# A minibinder against lumazine synthase

The target was a bacterial 6,7-dimethyl-8-ribityllumazine synthase, an enzyme of riboflavin biosynthesis. The site lay across two of its helices and their neighbouring loops, where exposed hydrophobic side chains sat among charged ones.

Target sequence: MPTTIRGEIQGAGLRIGIVAARFNEVVTDRLLQGALKALAEVGVREEDIEVVRVPGAFEVPFAADLLAGRGRFDAIVCLGAIVRGETQHHEFIARAVFSALQQIQLTRHIPVALGILTTDNLEQALQRSRDDTGNKGYEAARVAIECAQLHRQLG

Starting binder sequence: SMSPEEKKKELTNMGLDIIEAILRHAGPEFANPDNEELTKKEMRKTIKKLFPDVDGDDFEELVDITFEALKELKQ

This is the structural model for those sequences.
């Protein structure tokens, strides 16, 4: 069997920044609660989490870059909702946001986990923001932890 | 006992589950903030199915909170 290197999903001692958009606030609040639940489950202390709220998904990369540039976080979790039919430019917004977040991750050398919903309708957004392990915010928080631990192993 | 803020948060989460159920089983026509009468009729029916123990003032509050959540989702 080849050697496999993988970050443990263990959050003790990690500092996590969260950027959460407000637009579609009932959905994005559920994503935030999912992310916070996942972080707590894996041992991230409440005082080691900082949450920044921004108006919408388009503003997420701006705040994520500011947090990443501070050098105090082991990972950034980005939360938002882009639902088709709310704006005629939803696809352009999603591409711009995702490209910017990837660029931040690569240039700042810090994991930036993507918990921004891009769905065709409200049903899908509600489904992916339920209080369960399929919550996109929950999933993104666990990705952030795994990547933070991987970074410590390989960095 | 639950604070008013905690109760409102719980009811809002239930309301979002109700809206999801309507969208899945009845369709988006029945979750339309511009058609309050049809939408609330479907919400009342769905609440009775999903949360049969909710009654009285709490039932009416859940209907209202669910409709407000729908309006926020559609804005």
């Amino acid at each position: 069997m080849p050697t496999t290197i993988r970050g443990e999903i263990q959050g003790a001692g990690l500092r996590i920044g969260i950027v959460a958009a407000r637009f579609n606030e009932v959905v994005t609040d559920r994503l935030l609660q999912g992310a916070l639940k996942a972080l707590a489950e894996v041992g991230v202390r409440e005082e080691d989490i900082e949450v920044v709220r921004v108006p919408g998904a388009f503003e997420v990369p701006f705040a994520a870059d500011l947090l990443a540039g501070r050098g105090r976080f082991d990972a950034i979790v980005c939360l938002g909702a882009i639902v088709r039919g709310e704006t005629q430019h939803h696809e352009f917004i999603a591409r711009a946001v995702f490209s910017a977040l990837q660029q931040i991750q690569l240039t700042r050398h810090i994991p930036v986990a993507l918990g921004i919903l891009t769905t065709d309708n409200l049903e899908q957004a509600l489904q992916r923001s339920r209080d369960d392990t399929g919550n996109k915010g929950y999933e993104a928080a666990r990705v952030a932890i795994e990547c933070a631990q991987l970074h410590r192993q390989l960095g | 006992s639950m604070s008013p803020e905690e109760k409102k948060k719980e009811l809002t989460n239930m309301g979002l589950d109700i809206i999801e159920a309507i969208l899945r089983h009845a369709g988006p026509e029945f979750a339309n903030p511009d058609n309050e009468e049809l939408t609330k009729k479907e919400m009342r029916k769905t609440i009775k199915k999903l949360f049969p123990d909710v009654d009285g003032d709490d039932f009416e509050e859940l209907v209202d909170i669910t409709f407000e959540a729908l309006k926020e989702l559609k804005q």

All structures and binding effects described here were computed, and none was measured.

The 75-residue binder began with its first helix and C-terminal tail against the target's Val26, Leu122 and Leu126. Alongside, binder Asp17, Glu20 and Arg24 formed salt bridges with target Arg30, Arg130 and Glu123, respectively. Each trial placed mutations in the running best, initially this starting binder.

## The first helix and the tail

Trial 1 changed glutamate 72 to phenylalanine and leucine 73 to isoleucine, and was predicted to leave a far poorer binder. Both original residues had rested on the target's Val26, with Leu73 also reaching Leu122 and Leu126. The variant could not be placed reliably, so neither the aromatic bulk nor the altered branching could be singled out.

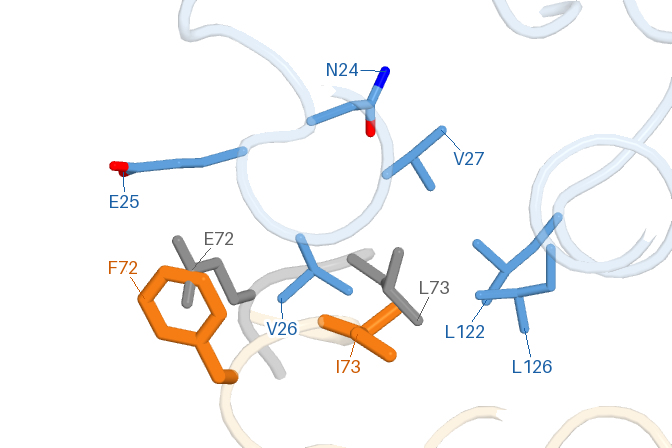
Leucine 73 to isoleucine and glutamate 72 to phenylalanine near target Val26, Leu122 and Leu126, with old side chains gray, new ones orange and target residues blue. Only one of the repeated predictions is pictured each time, with dashes for its possible hydrogen bonds; some don't hold up in repeat predictions, and the text doesn't count them.

Under glutamate 20 to asparagine and leucine 73 to serine, in trial 2, the modelled interaction was strongly disfavoured. Binder Glu20 had lain against the target's Leu126 and Gln127 while pairing with Arg130. No dependable pose emerged, plausibly because the shorter, neutral replacements gave up both a salt bridge and hydrophobic cover.

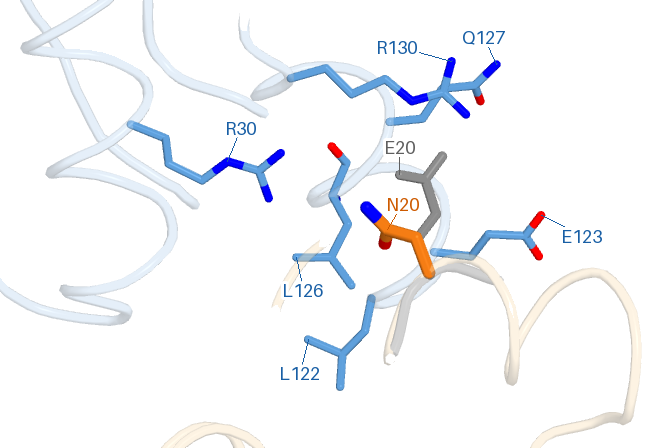
Glutamate 20 to asparagine, overlaid on the earlier pose near target Leu126, Gln127 and Arg130.

With glutamate 20 to tyrosine and glutamate 72 to aspartate introduced in trial 3, predicted affinity fell steeply. Tyrosine could not keep the charge pairing with the target's Arg130, while aspartate retained an acid, on a shorter arm, at a position near the target's Glu25. The binding mode was too uncertain to separate these effects.

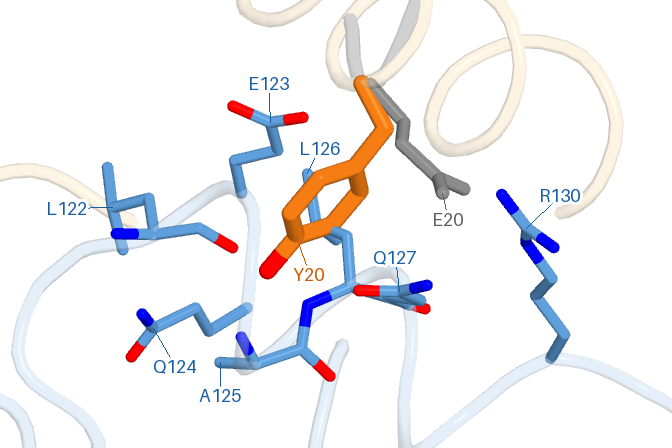
Glutamate 20 to tyrosine, superposed on the earlier pose beside target Glu123, Leu126, Gln127 and Arg130.

In trial 4, glutamate 20 to isoleucine and leucine 23 to methionine made the binder bind far worse in the prediction. Binder Leu23 had rested on the target's Leu122 and Glu123. A more flexible chain there and loss of the acid at 20 were both possible costs, but no credible arrangement was found.

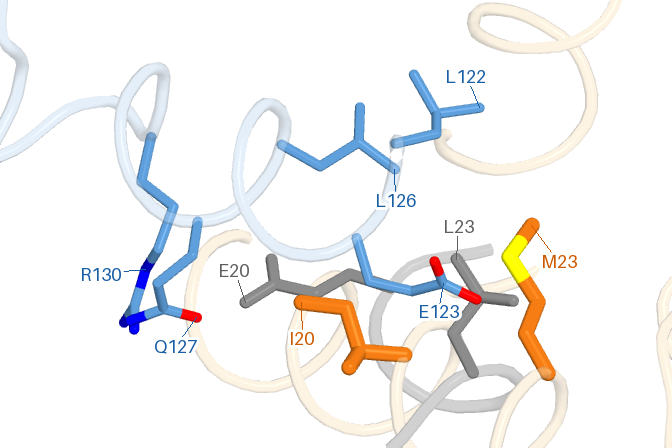
Glutamate 20 to isoleucine and leucine 23 to methionine near target Leu122, Glu123, Leu126 and Arg130.

Trial 5 combined glutamate 20 to tyrosine, leucine 73 to isoleucine and glutamine 75 to tryptophan, and was predicted to be tighter than the running best. Binder Gln75 had only grazed the target's Phe23, whereas Trp75 lay against Val83, Asn121, Leu122 and Ala125. Tyr20 exchanged the salt bridge for packing across the target's Glu123, Leu126, Gln127 and Arg130, and Ile73 kept Val26 and Leu122 but not Leu126. Binder Thr12, Asn13 and Lys74 gained contacts with target Val26, Arg30 and Phe23, respectively.

Because Tyr20 and Ile73 had each appeared in a poorer variant, the broad indole of Trp75 seemed a likely anchor, although it was not tested alone. All three mutations were carried forward.

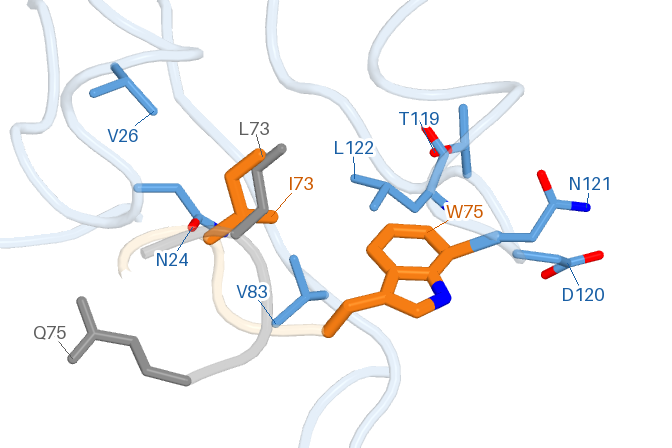
Glutamine 75 to tryptophan and leucine 73 to isoleucine near target Val26, Val83, Asn121 and Leu122, with the old binder laid onto the new pose.

## The tail and the target's loops

Against this new running best, trial 6, with arginine 24 to glutamine, lysine 74 to arginine and tryptophan 75 to tyrosine, was predicted to give a much poorer binder. Binder position 24 only brushed the target's Glu123 before and after. Arg74 preserved the lysine's packing on target Phe23 and its backbone hydrogen bond with Asn24. Tyr75 kept the target's Asn121 and Leu122 but lost Val83 and Ala125, suggesting that the smaller ring filled this corner less well.

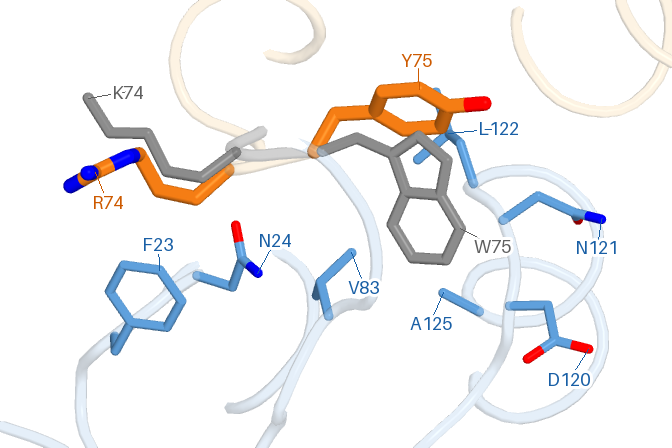
Tryptophan 75 to tyrosine and lysine 74 to arginine among target Phe23, Asn24, Val83, Leu122 and Ala125.

Under glutamate 72 to tyrosine alone, in trial 7, the computed interaction was disfavoured. The glutamate had scarcely touched the target's Asn24 and Val26, while the ring pressed against Glu25 and Val26. Elsewhere, binder Lys9 and Asn13 lost their packing on target Gln33 and Arg30, as though the added bulk had nudged the first helix.

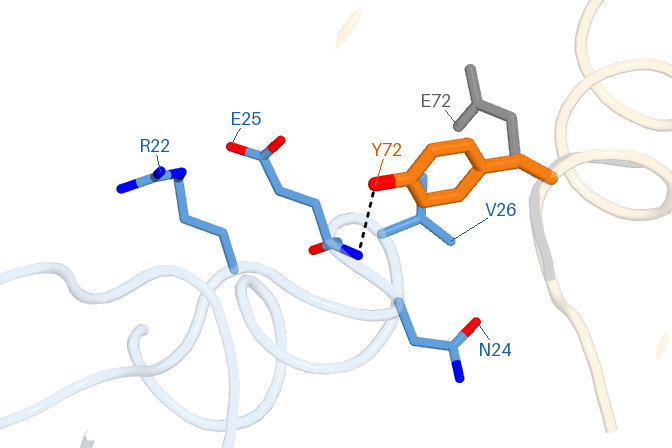
Glutamate 72 to tyrosine beside target Asn24, Glu25 and Val26.

With lysine 74 to leucine introduced in trial 8, expected affinity dropped sharply, and the pose became uncertain. The lysine had lain on the target's Phe23 and made a backbone hydrogen bond with Asn24. Leucine could in principle do both, so the contacts did not explain the loss, though a long, charged chain may have suited this edge better.

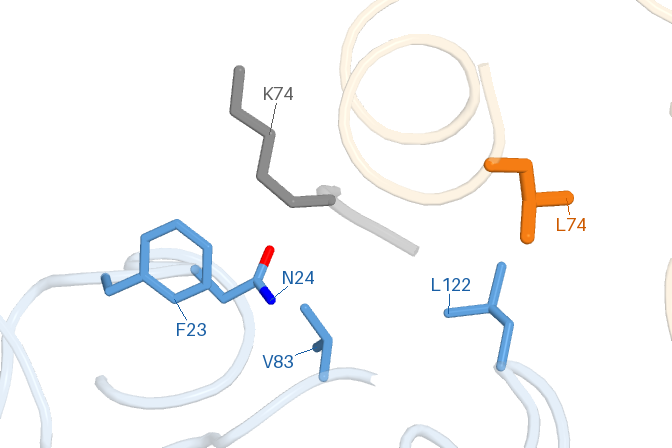
Lysine 74 to leucine, overlaid on the earlier pose near target Phe23 and Asn24.

In trial 9, isoleucine 73 to leucine, lysine 74 to glutamine and tryptophan 75 to glutamine together made predicted binding far worse. The tail had spanned the target's Phe23, Val26, Val83 and Leu122, and the variant found no convincing placement. Losing the indole and the positive charge probably outweighed the conservative change at 73.

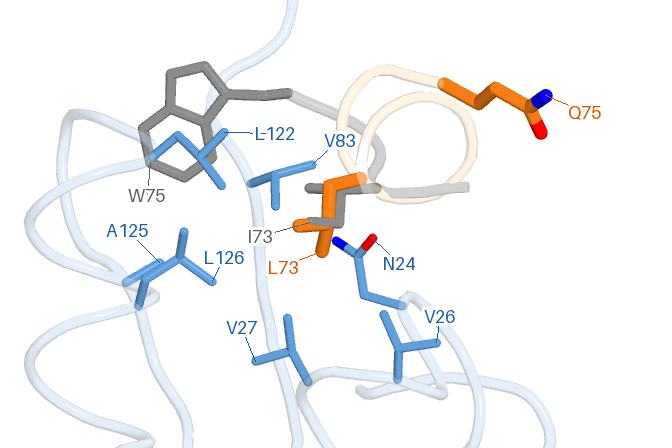
Tryptophan 75 to glutamine and isoleucine 73 to leucine, set on the earlier pose near target Val26, Val83 and Leu122.

Trial 10 paired methionine 14 to leucine with tryptophan 75 to glutamine, and was modelled as much looser than the running best, without a reliable pose. Binder Met14 had no lasting contact with the target. Suspicion therefore fell on glutamine, a poor substitute for the indole against the target's Val83, Leu122 and Ala125, although an effect of Leu14 on the fold remained possible.

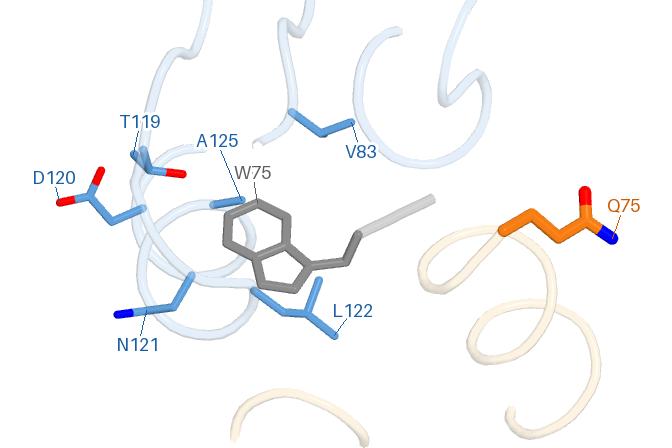
Tryptophan 75 to glutamine, superposed on the earlier pose beside target Val83, Asn121, Leu122 and Ala125.

## The helical face and its surroundings

In trial 11, leucine 16 to glutamate and glutamate 72 to lysine were predicted to leave a far poorer binder. Binder Leu16 had bridged the target's Val26 and Leu126, while Glu72 was peripheral. No trustworthy pose remained, consistent with the cost of burying a carboxylate between hydrophobic side chains, though the lysine may have contributed.

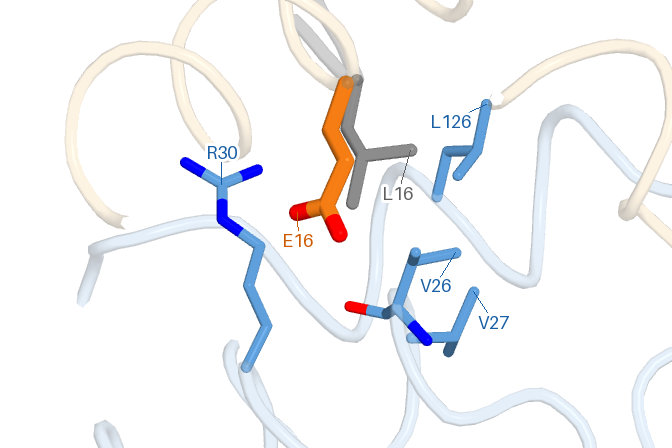
Leucine 16 to glutamate, overlaid on the earlier pose near target Val26, Arg30 and Leu126.

Under threonine 12 to phenylalanine, leucine 23 to tyrosine and arginine 24 to isoleucine, in trial 12, the predicted interaction was heavily disfavoured. The binder adopted a different pose. Its position 12 left the target's Val26 for His89 and Phe92, and position 23 left Leu122 and Glu123 for Phe58, Phe62 and a hydrogen bond with Glu59. Ile24 made no stable contact. The new rings may have fitted the original site poorly.

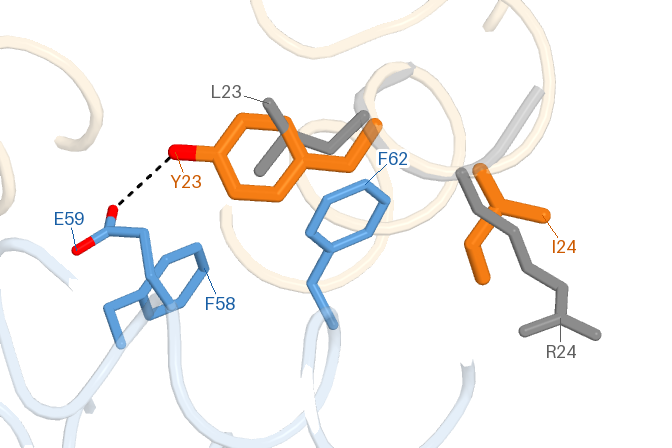
Leucine 23 to tyrosine and arginine 24 to isoleucine with target Phe58, Glu59 and Phe62, the old binder laid onto the new pose.

With glutamate 37 to alanine and threonine 66 to serine introduced in trial 13, computed affinity rose. These positions, in the binder's second and third helices, had no steady contact with the target before or after, so the interface offered no explanation. Both mutations entered the running best.

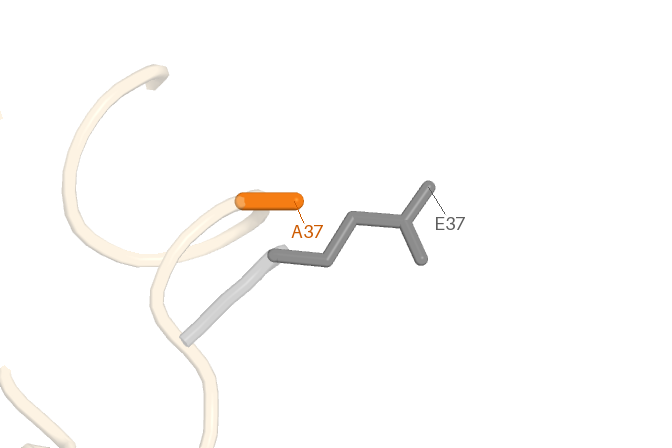
Glutamate 37 to alanine, with no target residue close enough to be drawn.

In trial 14, asparagine 13 to lysine, leucine 16 to asparagine and tyrosine 20 to glutamine made the binder bind much worse in the model, leaving its position unresolved. Binder Asn13 had packed on the target's Arg30 and hydrogen-bonded to Gln33, so lysine risked charge repulsion. The two new amides probably also covered the target's Leu126 poorly.

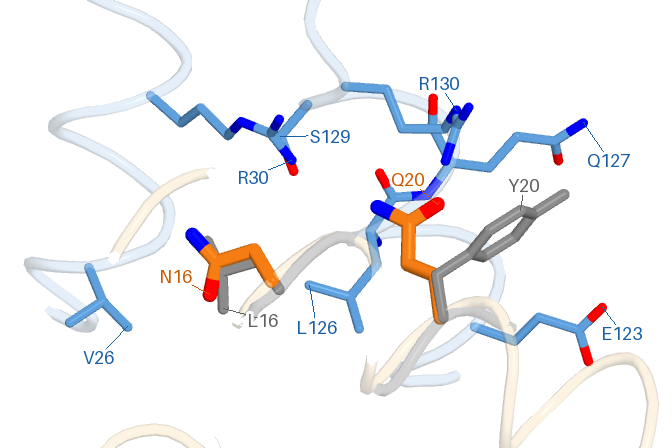
Tyrosine 20 to glutamine and leucine 16 to asparagine, set on the earlier pose near target Val26, Leu126, Gln127 and Arg130.

Trial 15 brought together leucine 16 to phenylalanine, tyrosine 20 to arginine and leucine 23 to isoleucine, and was predicted to be far looser than the running best. The original residues had formed a strip over the target's Val26, Leu122, Glu123 and Leu126. Arg20 may have repelled the target's Arg130, and the reshaped hydrophobic residues may have fitted badly, but no firm pose was available to tell.

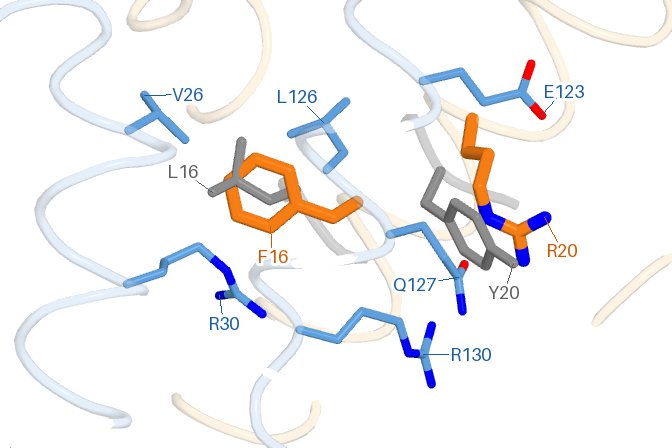
Tyrosine 20 to arginine and leucine 16 to phenylalanine near target Val26, Leu126 and Arg130.

Against the running best, glutamate 72 to serine in trial 16 was predicted to give a better binder, and it was kept. The glutamate had by then settled against the target's Val26, whereas serine only skimmed Asn24 and Val26. Binder Trp75 gained a hydrogen bond to the backbone of target Asn121. A small, neutral residue may have let the tail seat more closely, a reading consistent with the poorer variants carrying aromatic or charged replacements at 72.

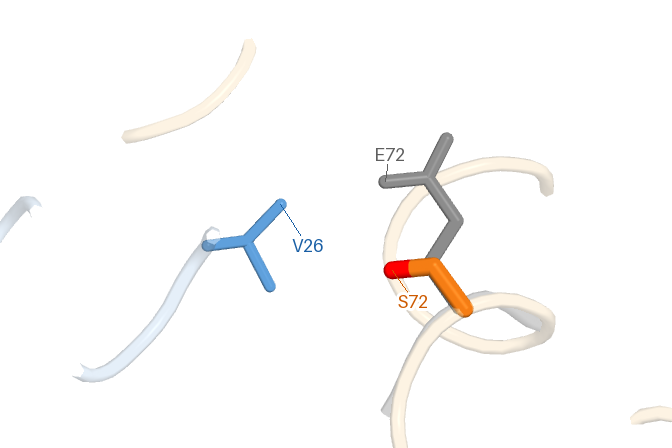
Glutamate 72 to serine beside target Val26.

## The interface as a whole

The design from trial 16 was the best overall, with a confidently modelled interface and predicted binding far better than at the start. It carried the new residues Tyr20, Ala37, Ser66, Ser72, Ile73 and Trp75.

Final binder sequence: SMSPEEKKKELTNMGLDIIYAILRHAGPEFANPDNEALTKKEMRKTIKKLFPDVDGDDFEELVDISFEALKSIKW

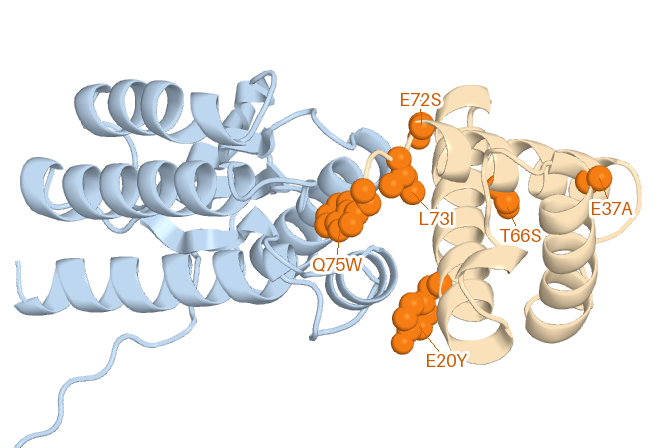
The final complex, with the target pale blue, the binder pale orange and side chains that differ from the start as orange spheres.

The predictions favoured a hydrophobic strip of binder Leu16, Ile19, Leu23 and Ile73 over the target's Val26, Leu122 and Leu126, extended by Tyr20 towards Gln127 and Arg130. They favoured tryptophan at 75, which finally reached the target's Asn24, Ala81, Val83, Leu117, Asn121, Leu122 and Ala125, along with lysine at 74 against Phe23 and a small, neutral residue at 72. Around the rim, binder Asp17 paired with target Arg30 and Arg130, Arg24 with Glu123, and Asn13 hydrogen-bonded to Gln33.

The clearest things to avoid, each predicted from a single mutation, were tyrosine at 72 and leucine at 74. Evidence from combined mutations also argued against smaller residues at 75, polar residues at 16, rings at 12 and 23, and positive charges facing the target's arginines.